The target is chemotaxis protein CheW from Desulfobacterales.

Target sequence: MIQFVTFKIDDLLFGIDVLKVREINRVLEITEVQHSPAHIRGLVNLRGQVVTIFDMGIRLGLKQRSISEESHNIVLKREPVGLLVDAIGDVVQTDEDSIEQPPANASGIESDFMAGVVRQNDELILILSTDKILNDKTLTKPGNGKK

Starting binder: MSSTDKLFDAMLEAAPEFAEVIEEFAELVYEGGVDVDLVVFLFLSRLMRSGKDEELERLIDEAREAIEDEEEYEELYEALDEFWDEWAERRRRQ

Predicted structure:
Amino acid sequence: MIQFVTFKIDDLLFGIDVLKVREINRVLEITEVQHSPAHIRGLVNLRGQVVTIFDMGIRLGLKQRSISEESHNIVLKREPVGLLVDAIGDVVQTDEDSIEQPPANASGIESDFMAGVVRQNDELILILSTDKILNDKTLTKPGNGKK
Amino acid sequence: MSSTDKLFDAMLEAAPEFAEVIEEFAELVYEGGVDVDLVVFLFLSRLMRSGKDEELERLIDEAREAIEDEEEYEELYEALDEFWDEWAERRRRQ
């Protein structure tokens, strides 16, 4: 059995492995950083630790997120990075054998970040790989951080 | 009794109708290595989204009592304060 923290970006429901999550908090004041890659919304100070905030809309090839009362920051374990999302959902438990391959044309979303798809309770959950989200191999080119 | 054990007792006492969800969270913490702070946050969030205002109030009160060392559970303490503020705001609208 594997568990996913679910969250919304626009009308889409995503999930990431709960074991990759350090904490979730409501959005803190974000300090913008000049010349950062487009998907980096800025920095926050989380109890004295600097956390880099990824705009998950931009990261996935969607629009920049508008911050609202429902917006949340999902802080990852591997690096001090937070994922800015529109809303937090429930934790979903599924059998690893039930995770389907993502479709080739995944709803206009950057499929490079996808690890699979789960269908549950008439909902489609797009499973993302936190390792791929954090991996900037395609963004290591000098000068701009574009994909 | 550990603060983690007390926190799971608090969840079960506050919302016994969610016992199956609480057992899944216990597996994540005791066997999966997930921080108890995270699962308490997720459970608070579920109670809030489900409109379980009395359960939410009880959990916040009991979780505060279960946390004997605020510095050790700083993240959870901040979350409890945030959920309390949101709960109070909803009460004012009613």
């Amino acid at each position: 059995m594997i568990q996913f923290v679910t969250f919304k970006i626009d009308d889409l429901l995503f999930g990431i492995d709960v074991l990759k999550v350090r904490e979730i908090n409501r959005v803190l004041e974000i300090t913008e950083v000049q010349h950062s890659p487009a998907h980096i919304r800025g920095l926050v100070n989380l109890r004295g630790q600097v956390v880099t905030i990824f705009d998950m809309g931009i990261r996935l090839g969607l629009k920049q997120r508008s911050i609202s009362e429902e917006s949340h920051n999902i802080v990852l374990k591997r690096e001090p990075v937070g994922l800015l999302v529109d809303a937090i959902g429930d934790v979903v438990q599924t059998d690893e054998d039930s995770i389907e391959q993502p479709p080739a044309n995944a709803s206009g979303i950057e499929s490079d970040f996808m690890a699979g798809v789960v269908r549950q309770n008439d909902e489609l959950i797009l499973i993302l790989s936190t390792d791929k989200i954090l991996n900037d191999k395609t963004l290591t080119k000098p000068g701009n951080g574009k994909k | 009794m550990s603060s983690t054990d007390k926190l799971f007792d608090a969840m079960l006492e506050a919302a016994p109708e969610f016992a199956e969800v609480i057992e899944e969270f216990a597996e994540l913490v005791y066997e999966g290595g997930v921080d108890v702070d995270l699962v308490v946050f997720l459970f608070l969030s579920r109670l809030m989204r489900s409109g379980k205002d009395e359960e939410l109030e009880r959990l916040i009160d009991e979780a505060r009592e279960a946390i004997e060392d605020e510095e050790e559970y700083e993240e959870l303490y901040e979350a409890l304060d945030e959920f309390w503020d949101e709960w109070a705001e909803r009460r004012r609208r009613q």

All structures and binding changes described here are computational predictions, not observations.

## Design 1

The binder receives p.Gly32Asn, p.Ile60Val, p.Glu75Ala and p.Glu78Asp. Gly32 grazes target Leu19, while Ile60 has no lasting contact. Both glutamates, in helix 5, form salt bridges with target Arg47, and Glu75 also lies against the like-charged target Glu23.

According to the structural model, these changes greatly decrease binding. No reliable pose emerges, and the four effects cannot be separated. The starting binder remains the incumbent, the best design so far.

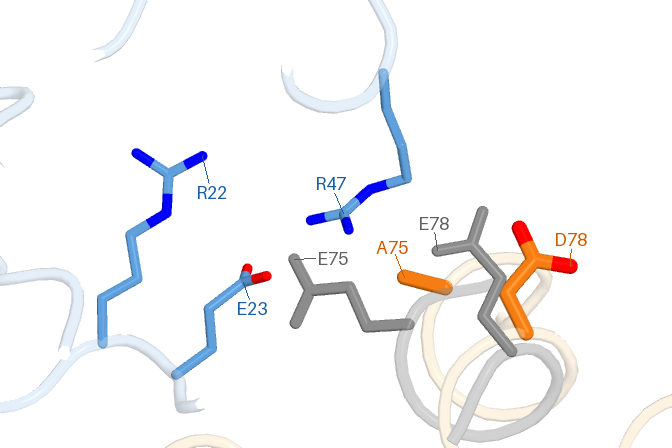
p.Glu75Ala and p.Glu78Asp near target Arg22, Glu23 and Arg47, with old side chains gray, new ones orange and target residues blue. Here and below, any dashes link polar atoms that lie close in one sampled model; the text goes by what most predictions agree on, which may be fewer bonds.

## Design 2

Next come p.Phe25Met and p.Arg46Trp. Phe25, in binder helix 2, rests on target Val91, and Arg46, in helix 3, pairs with target Asp90.

Engagement with the target likely fades sharply. The model cannot place this variant with confidence. Tryptophan cannot form a salt bridge and methionine lacks a flat ring, so either could be responsible.

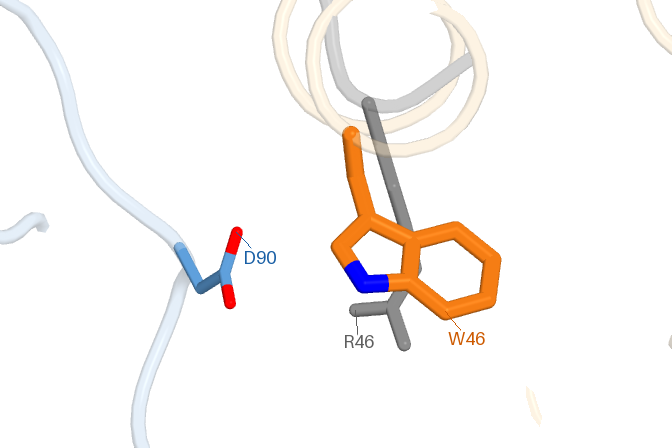
p.Arg46Trp beside target Asp90.

## Design 3

This design combines p.Arg46Lys with p.Glu82Gln. Binder Arg46 forms the salt bridge to target Asp90, and Glu82, in helix 5, only brushes target Arg26.

Predicted binding improves greatly. Lys46 keeps the salt bridge, as suits a positive side chain facing aspartate, and Gln82 still only brushes Arg26. These contacts do not explain the gain, and neither change is tested alone. Both pass into the new incumbent.

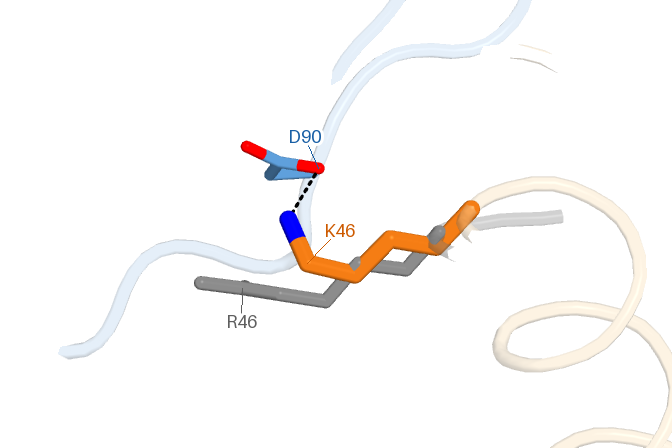
p.Arg46Lys beside target Asp90.

## Design 4

The changes are p.Leu28Met and p.Val34Tyr. Leu28, in binder helix 2, lies against target Gln3, and Val34, in a loop, against target Val18.

Assessed computationally, the binder falls far short of the incumbent. It has no dependable pose. Tyrosine may be too large for the space beside Val18, although methionine could contribute too.

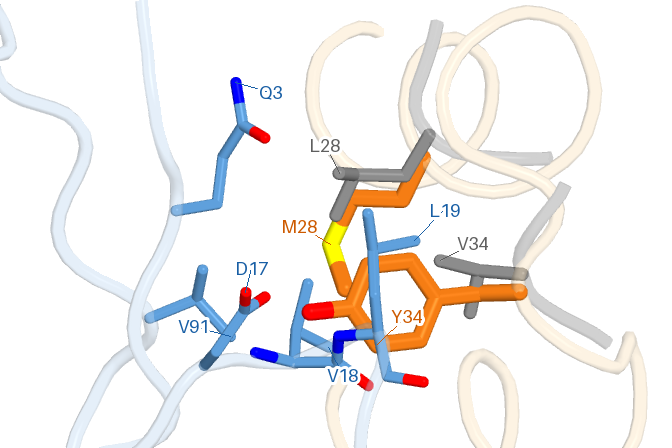
p.Val34Tyr and p.Leu28Met overlaid on the incumbent's pose, near target Gln3, Val18 and Leu19.

## Design 5

The single change is p.Leu38Phe. Leu38, in binder helix 3, nestles against target Val21, Glu23 and Ile24.

The variant's modelled grip loosens greatly. No convincing complex forms. Since both residues are hydrophobic, shape is the likely issue: a rigid ring may not fit where branched leucine does.

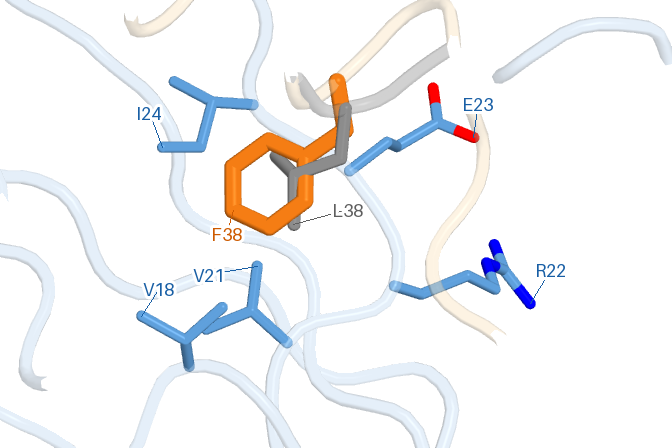
p.Leu38Phe among target Val21, Glu23 and Ile24.

## Design 6

Here the change is p.Phe83Met, at a position in binder helix 5 with no stable target contact.

Predicted affinity is much reduced. Met83 makes no stable contact either, but binder Phe41 loses target Asn25 and binder Glu74 loses target Arg47. The phenylalanine may support the binder's own packing and so position the interface indirectly.

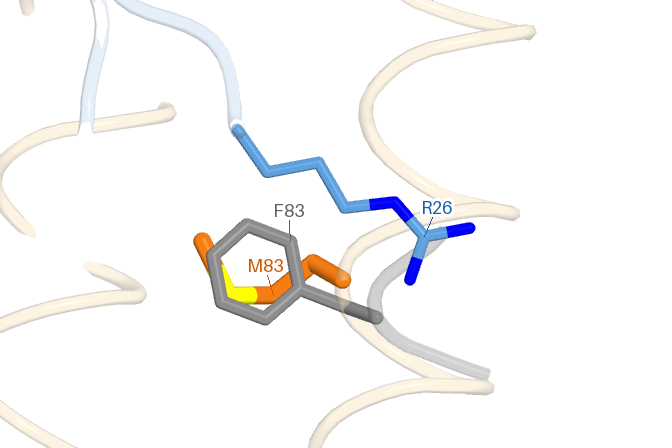
p.Phe83Met, with target Arg26 drawn.

## Design 7

In p.Glu78Tyr, the residue replaced lies against target Arg47 and forms a salt bridge with it.

According to the structural model, binding is essentially unaffected. Tyr78 only skims target Leu28 and Arg47, while binder Glu86 comes near the like-charged target Glu69. The salt bridge from position 78 therefore seems dispensable, perhaps because binder Glu75 also pairs with Arg47. The incumbent stays.

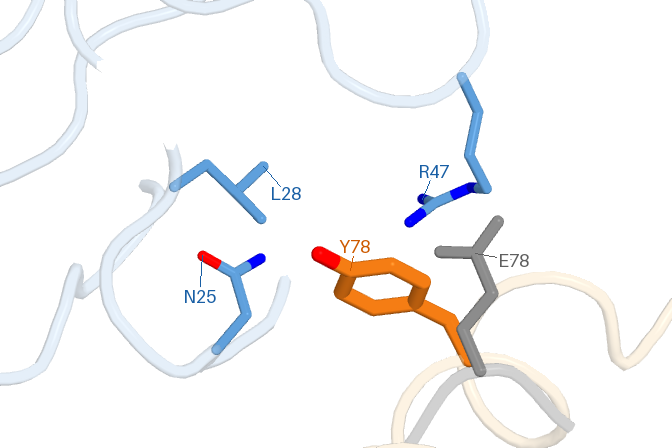
p.Glu78Tyr near target Asn25, Leu28 and Arg47.

## Design 8

This design pairs p.Phe25Leu with p.Leu42Tyr. Both original residues press on target Val91, from binder helices 2 and 3 respectively.

The variant's engagement likely weakens greatly. Its placement is unresolved. Shrinking one side chain while enlarging the other may spoil the hydrophobic fit around Val91, but their separate costs are unknown.

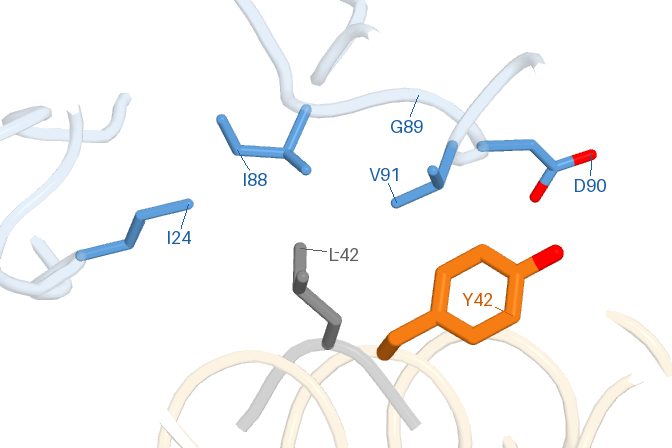
p.Leu42Tyr overlaid on the incumbent's pose, near target Ile24, Asp90 and Val91.

## Design 9

The binder receives p.Leu42Asn, p.Ser45Leu, p.Lys46Pro and p.Glu86Phe. Leu42 covers target Val91 and Ser45 grazes target Ile88. Lys46 and Glu86 form salt bridges with target Asp90 and Arg26, respectively.

Predicted binding worsens severely. No trustworthy pose is found. Plausible causes abound: charge pairs are removed, a polar group replaces a hydrophobic one, and proline tends to break helices.

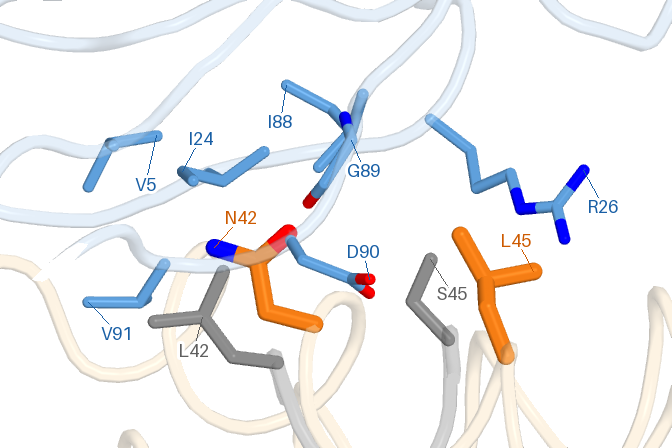
p.Leu42Asn and p.Ser45Leu overlaid on the incumbent's pose, near target Ile88, Asp90 and Val91.

## Design 10

The changes are p.Leu38Glu, p.Phe41Tyr, p.Lys46Phe and p.Glu78Trp. Binder Leu38 touches target Val21, Glu23 and Ile24, while Phe41 touches target Ile24, Asn25 and His72. Lys46 pairs with target Asp90, and Glu78 with target Arg47.

In the computed comparison, this binder badly underperforms the incumbent. It cannot be placed reliably. A negative charge in a largely hydrophobic spot beside Glu23 is a plausible cause, as is losing the partner for Asp90, but no change is isolated.

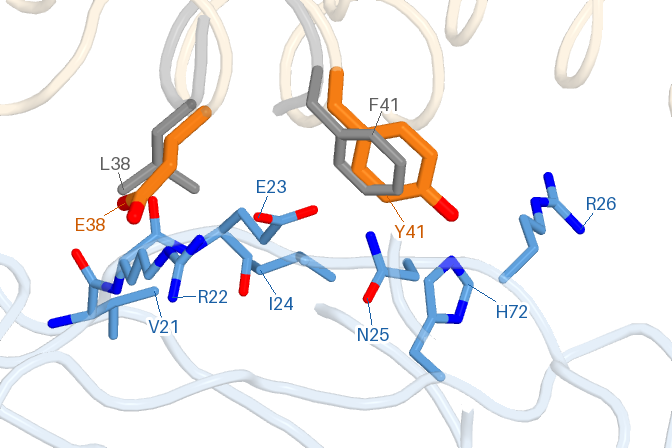
p.Phe41Tyr and p.Leu38Glu overlaid on the incumbent's pose, near target Val21, Glu23, Ile24 and His72.

## Design 11

The change p.Glu74Ala shortens a side chain in binder helix 5 that leans on target Arg47.

The predicted grip slackens greatly. Ala74 has no lasting target contact. Binder Phe25 also loses target Val91, Phe41 loses target Asn25, and Glu75 is no longer close to target Glu23. A long, acidic side chain beside Arg47 may help seat the whole binder.

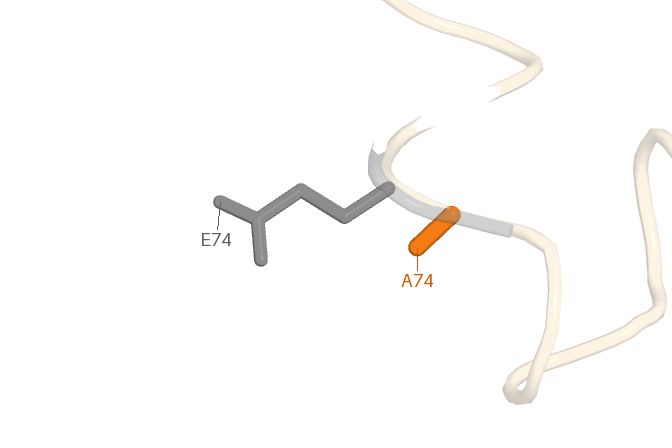
p.Glu74Ala with the earlier binder overlaid on the new pose, and no target residue near enough to draw.

## Design 12

This design carries p.Leu28Lys, p.Ser45Leu, p.Glu75Gln and p.Glu86Gln. Binder Leu28 touches target Gln3, and Ser45 brushes target Ile88. Glu75 pairs with target Arg47 while lying against target Glu23, and Glu86 pairs with target Arg26.

Expected affinity drops steeply. The model settles on no clear pose. Neutralizing acids and adding lysine may make the binder less suited to the target's arginines, though crowding by Leu45 is also possible.

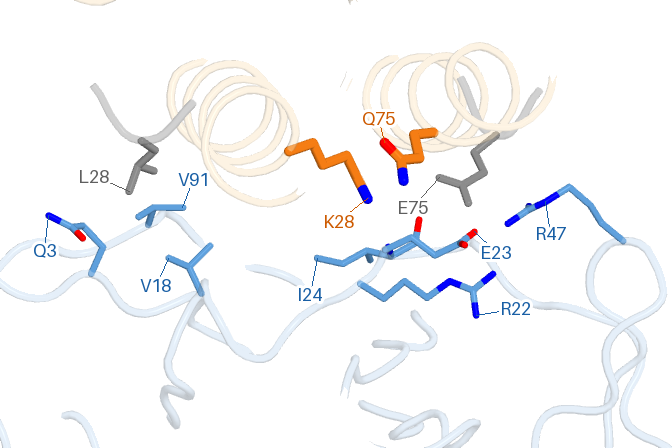
p.Glu75Gln and p.Leu28Lys overlaid on the incumbent's pose, near target Gln3, Val18, Glu23 and Arg47.

## Design 13

The lone change is p.Leu12Ile, in binder helix 1, where leucine has no consistent contact with the target.

According to the structural model, binding decreases greatly. Ile12 has no such contact either, yet binder Phe41 loses target Asn25, Glu74 loses target Arg47, and Glu75 is no longer close to target Glu23. Isoleucine branches nearer the backbone, which may disturb how the helices pack.

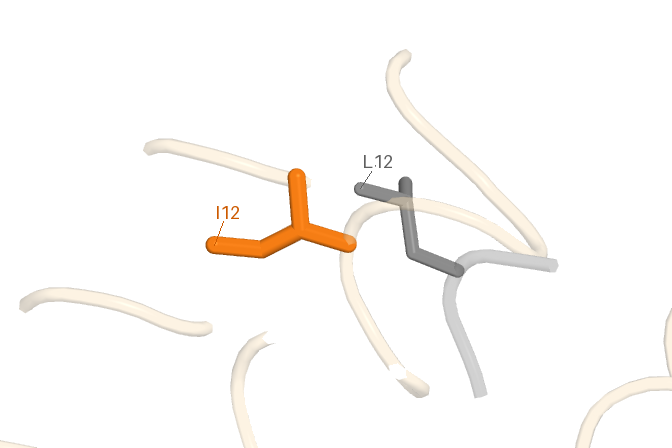
p.Leu12Ile, with no target residue near enough to draw.

## Design 14

The change is p.Phe41Trp. Phe41, in binder helix 3, sits against the target strand residues Ile24, Asn25 and His72.

Engagement likely falls away sharply. No credible pose remains. Tryptophan's fused rings are probably too bulky for a site that accommodates a single ring.

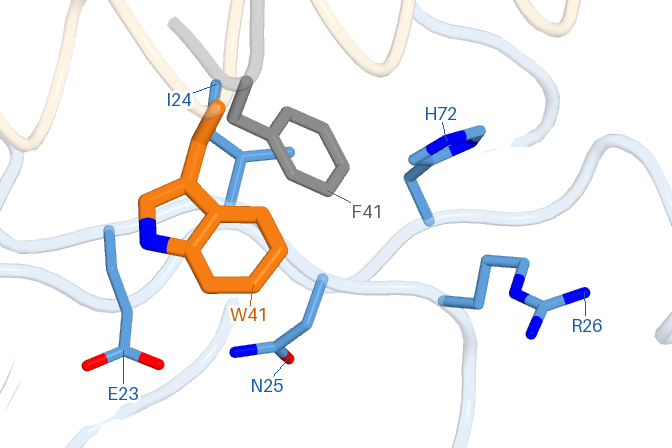
p.Phe41Trp near target Ile24, Asn25 and His72.

## Design 15

Now p.Phe41Tyr is made alone, altering the same ring against target Ile24, Asn25 and His72.

Predicted binding improves. Tyr41 retains those contacts and adds a hydrogen bond to His72, although binder Arg49 loses one to the backbone of target Ile88. The hydroxyl probably supplies a polar partner while the ring preserves the fit. This suggests that the other changes account for design 10's result. Tyr41 joins the incumbent.

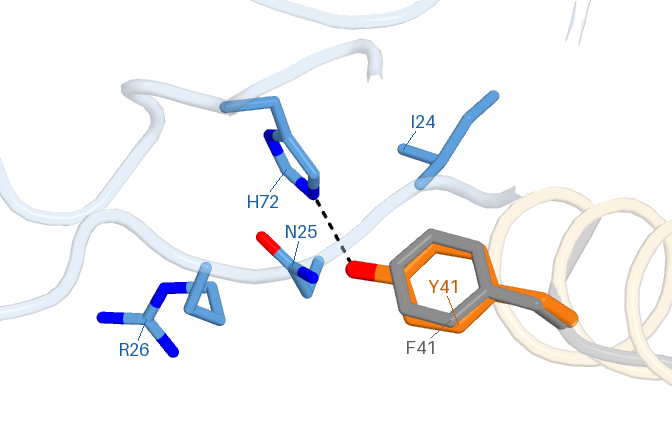
p.Phe41Tyr near target Ile24, Asn25 and His72.

## Design 16

The changes are p.Arg49Glu and p.Glu78Val. Arg49, in binder helix 3, rests on target Gly89, hydrogen-bonds to its backbone and pairs with target Asp90. Glu78 pairs with target Arg47.

As modelled, the binder performs far below the incumbent. Glu49 merely grazes target Ile88, Val78 merely grazes Arg47, and binder Gln82 loses its packing against target Arg26. Because design 7 tolerates losing Glu78, the charge reversal near Asp90 is the likelier cause, though it is not tested alone.

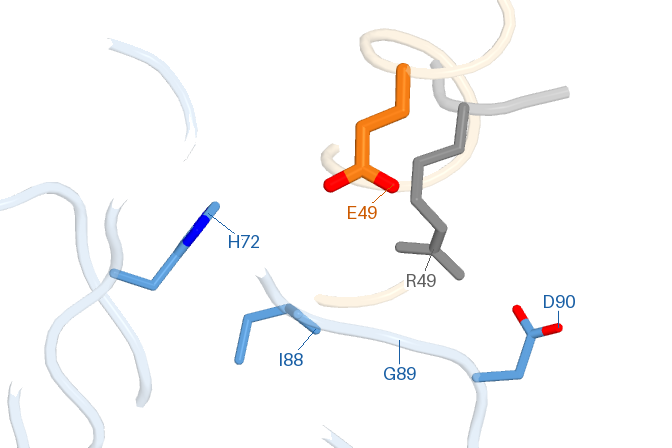
p.Arg49Glu near target Ile88, Gly89 and Asp90.

## Design 17

This design combines p.Ala14Ile, p.Gly32Glu, p.Glu75Ala and p.Glu78Asp. Binder Ala14 has no lasting target contact, and Gly32 brushes target Leu19. Glu75 now pairs with target Arg22 and Arg47 but lies near target Glu23, while Glu78 pairs with Arg47.

The modelled grip tightens. Ile14 makes no steady contact and Glu32 still only brushes Leu19. Ala75 rests on Glu23 without charge repulsion, and Asp78 keeps the salt bridge to Arg47. Binder Glu74 gains a salt bridge to Arg47, Glu24 reaches target Gln93, and Leu42 reaches target Ile24.

Relieving repulsion while keeping Arg47 paired may explain the gain, but no change earns individual credit. The same changes at 75 and 78 appear in design 1, so their effect may depend on the surrounding sequence. All four are carried forward.

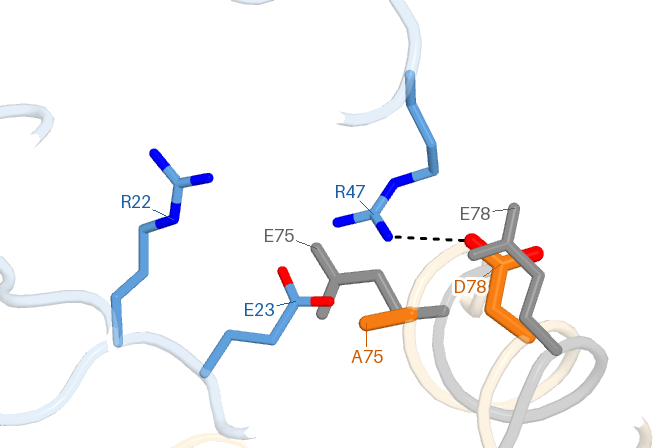
p.Glu75Ala and p.Glu78Asp near target Arg22, Glu23 and Arg47.

## What the target favors

The best design overall is design 17: MSSTDKLFDAMLEIAPEFAEVIEEFAELVYEEGVDVDLVVYLFLSKLMRSGKDEELERLIDEAREAIEDEEEYEALYDALDQFWDEWAERRRRQ

It differs from the start by p.Ala14Ile, p.Gly32Glu, p.Phe41Tyr, p.Arg46Lys, p.Glu75Ala, p.Glu78Asp and p.Glu82Gln. It is predicted to bind far better, with a confidently modelled interface.

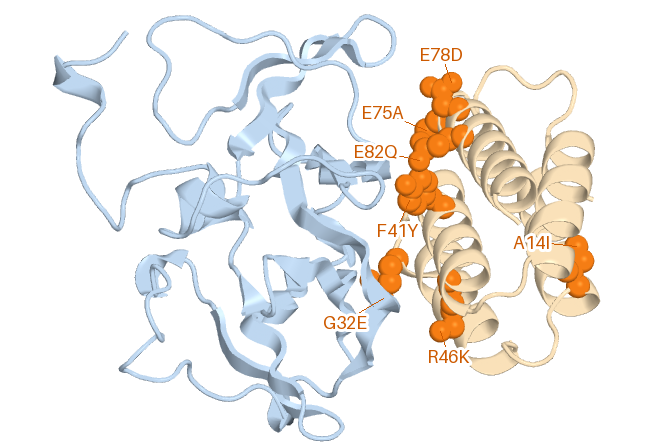
The final complex, with target pale blue, binder pale orange and side chains that differ from the start as orange spheres.

The predictions favor a closely fitted hydrophobic center. Binder Phe25 and Leu42 cover target Val91, Leu28 meets target Gln3 and Val18, and Leu38 sits against target Val21, Glu23 and Ile24. At binder position 41 they favor tyrosine, whose single ring fits and can hydrogen-bond to target His72.

Around this center, they favor complementary charges. Positive side chains at binder positions 46 and 49 face target Asp90. Acidic ones at 74 and 78 face target Arg47, with 78 apparently the more tolerant. Binder Gln82 and Glu86 engage target Arg26, binder Arg93 pairs with target Glu69, and a small neutral residue at binder position 75 appears to suit target Glu23.

The predictions argue against larger rings at binder positions 38 and 41, trimming Glu74 to alanine and, less directly, removing positive charge near target Asp90. They also favor keeping binder Leu12 and Phe83, where even conservative changes are costly despite the absence of steady target contact.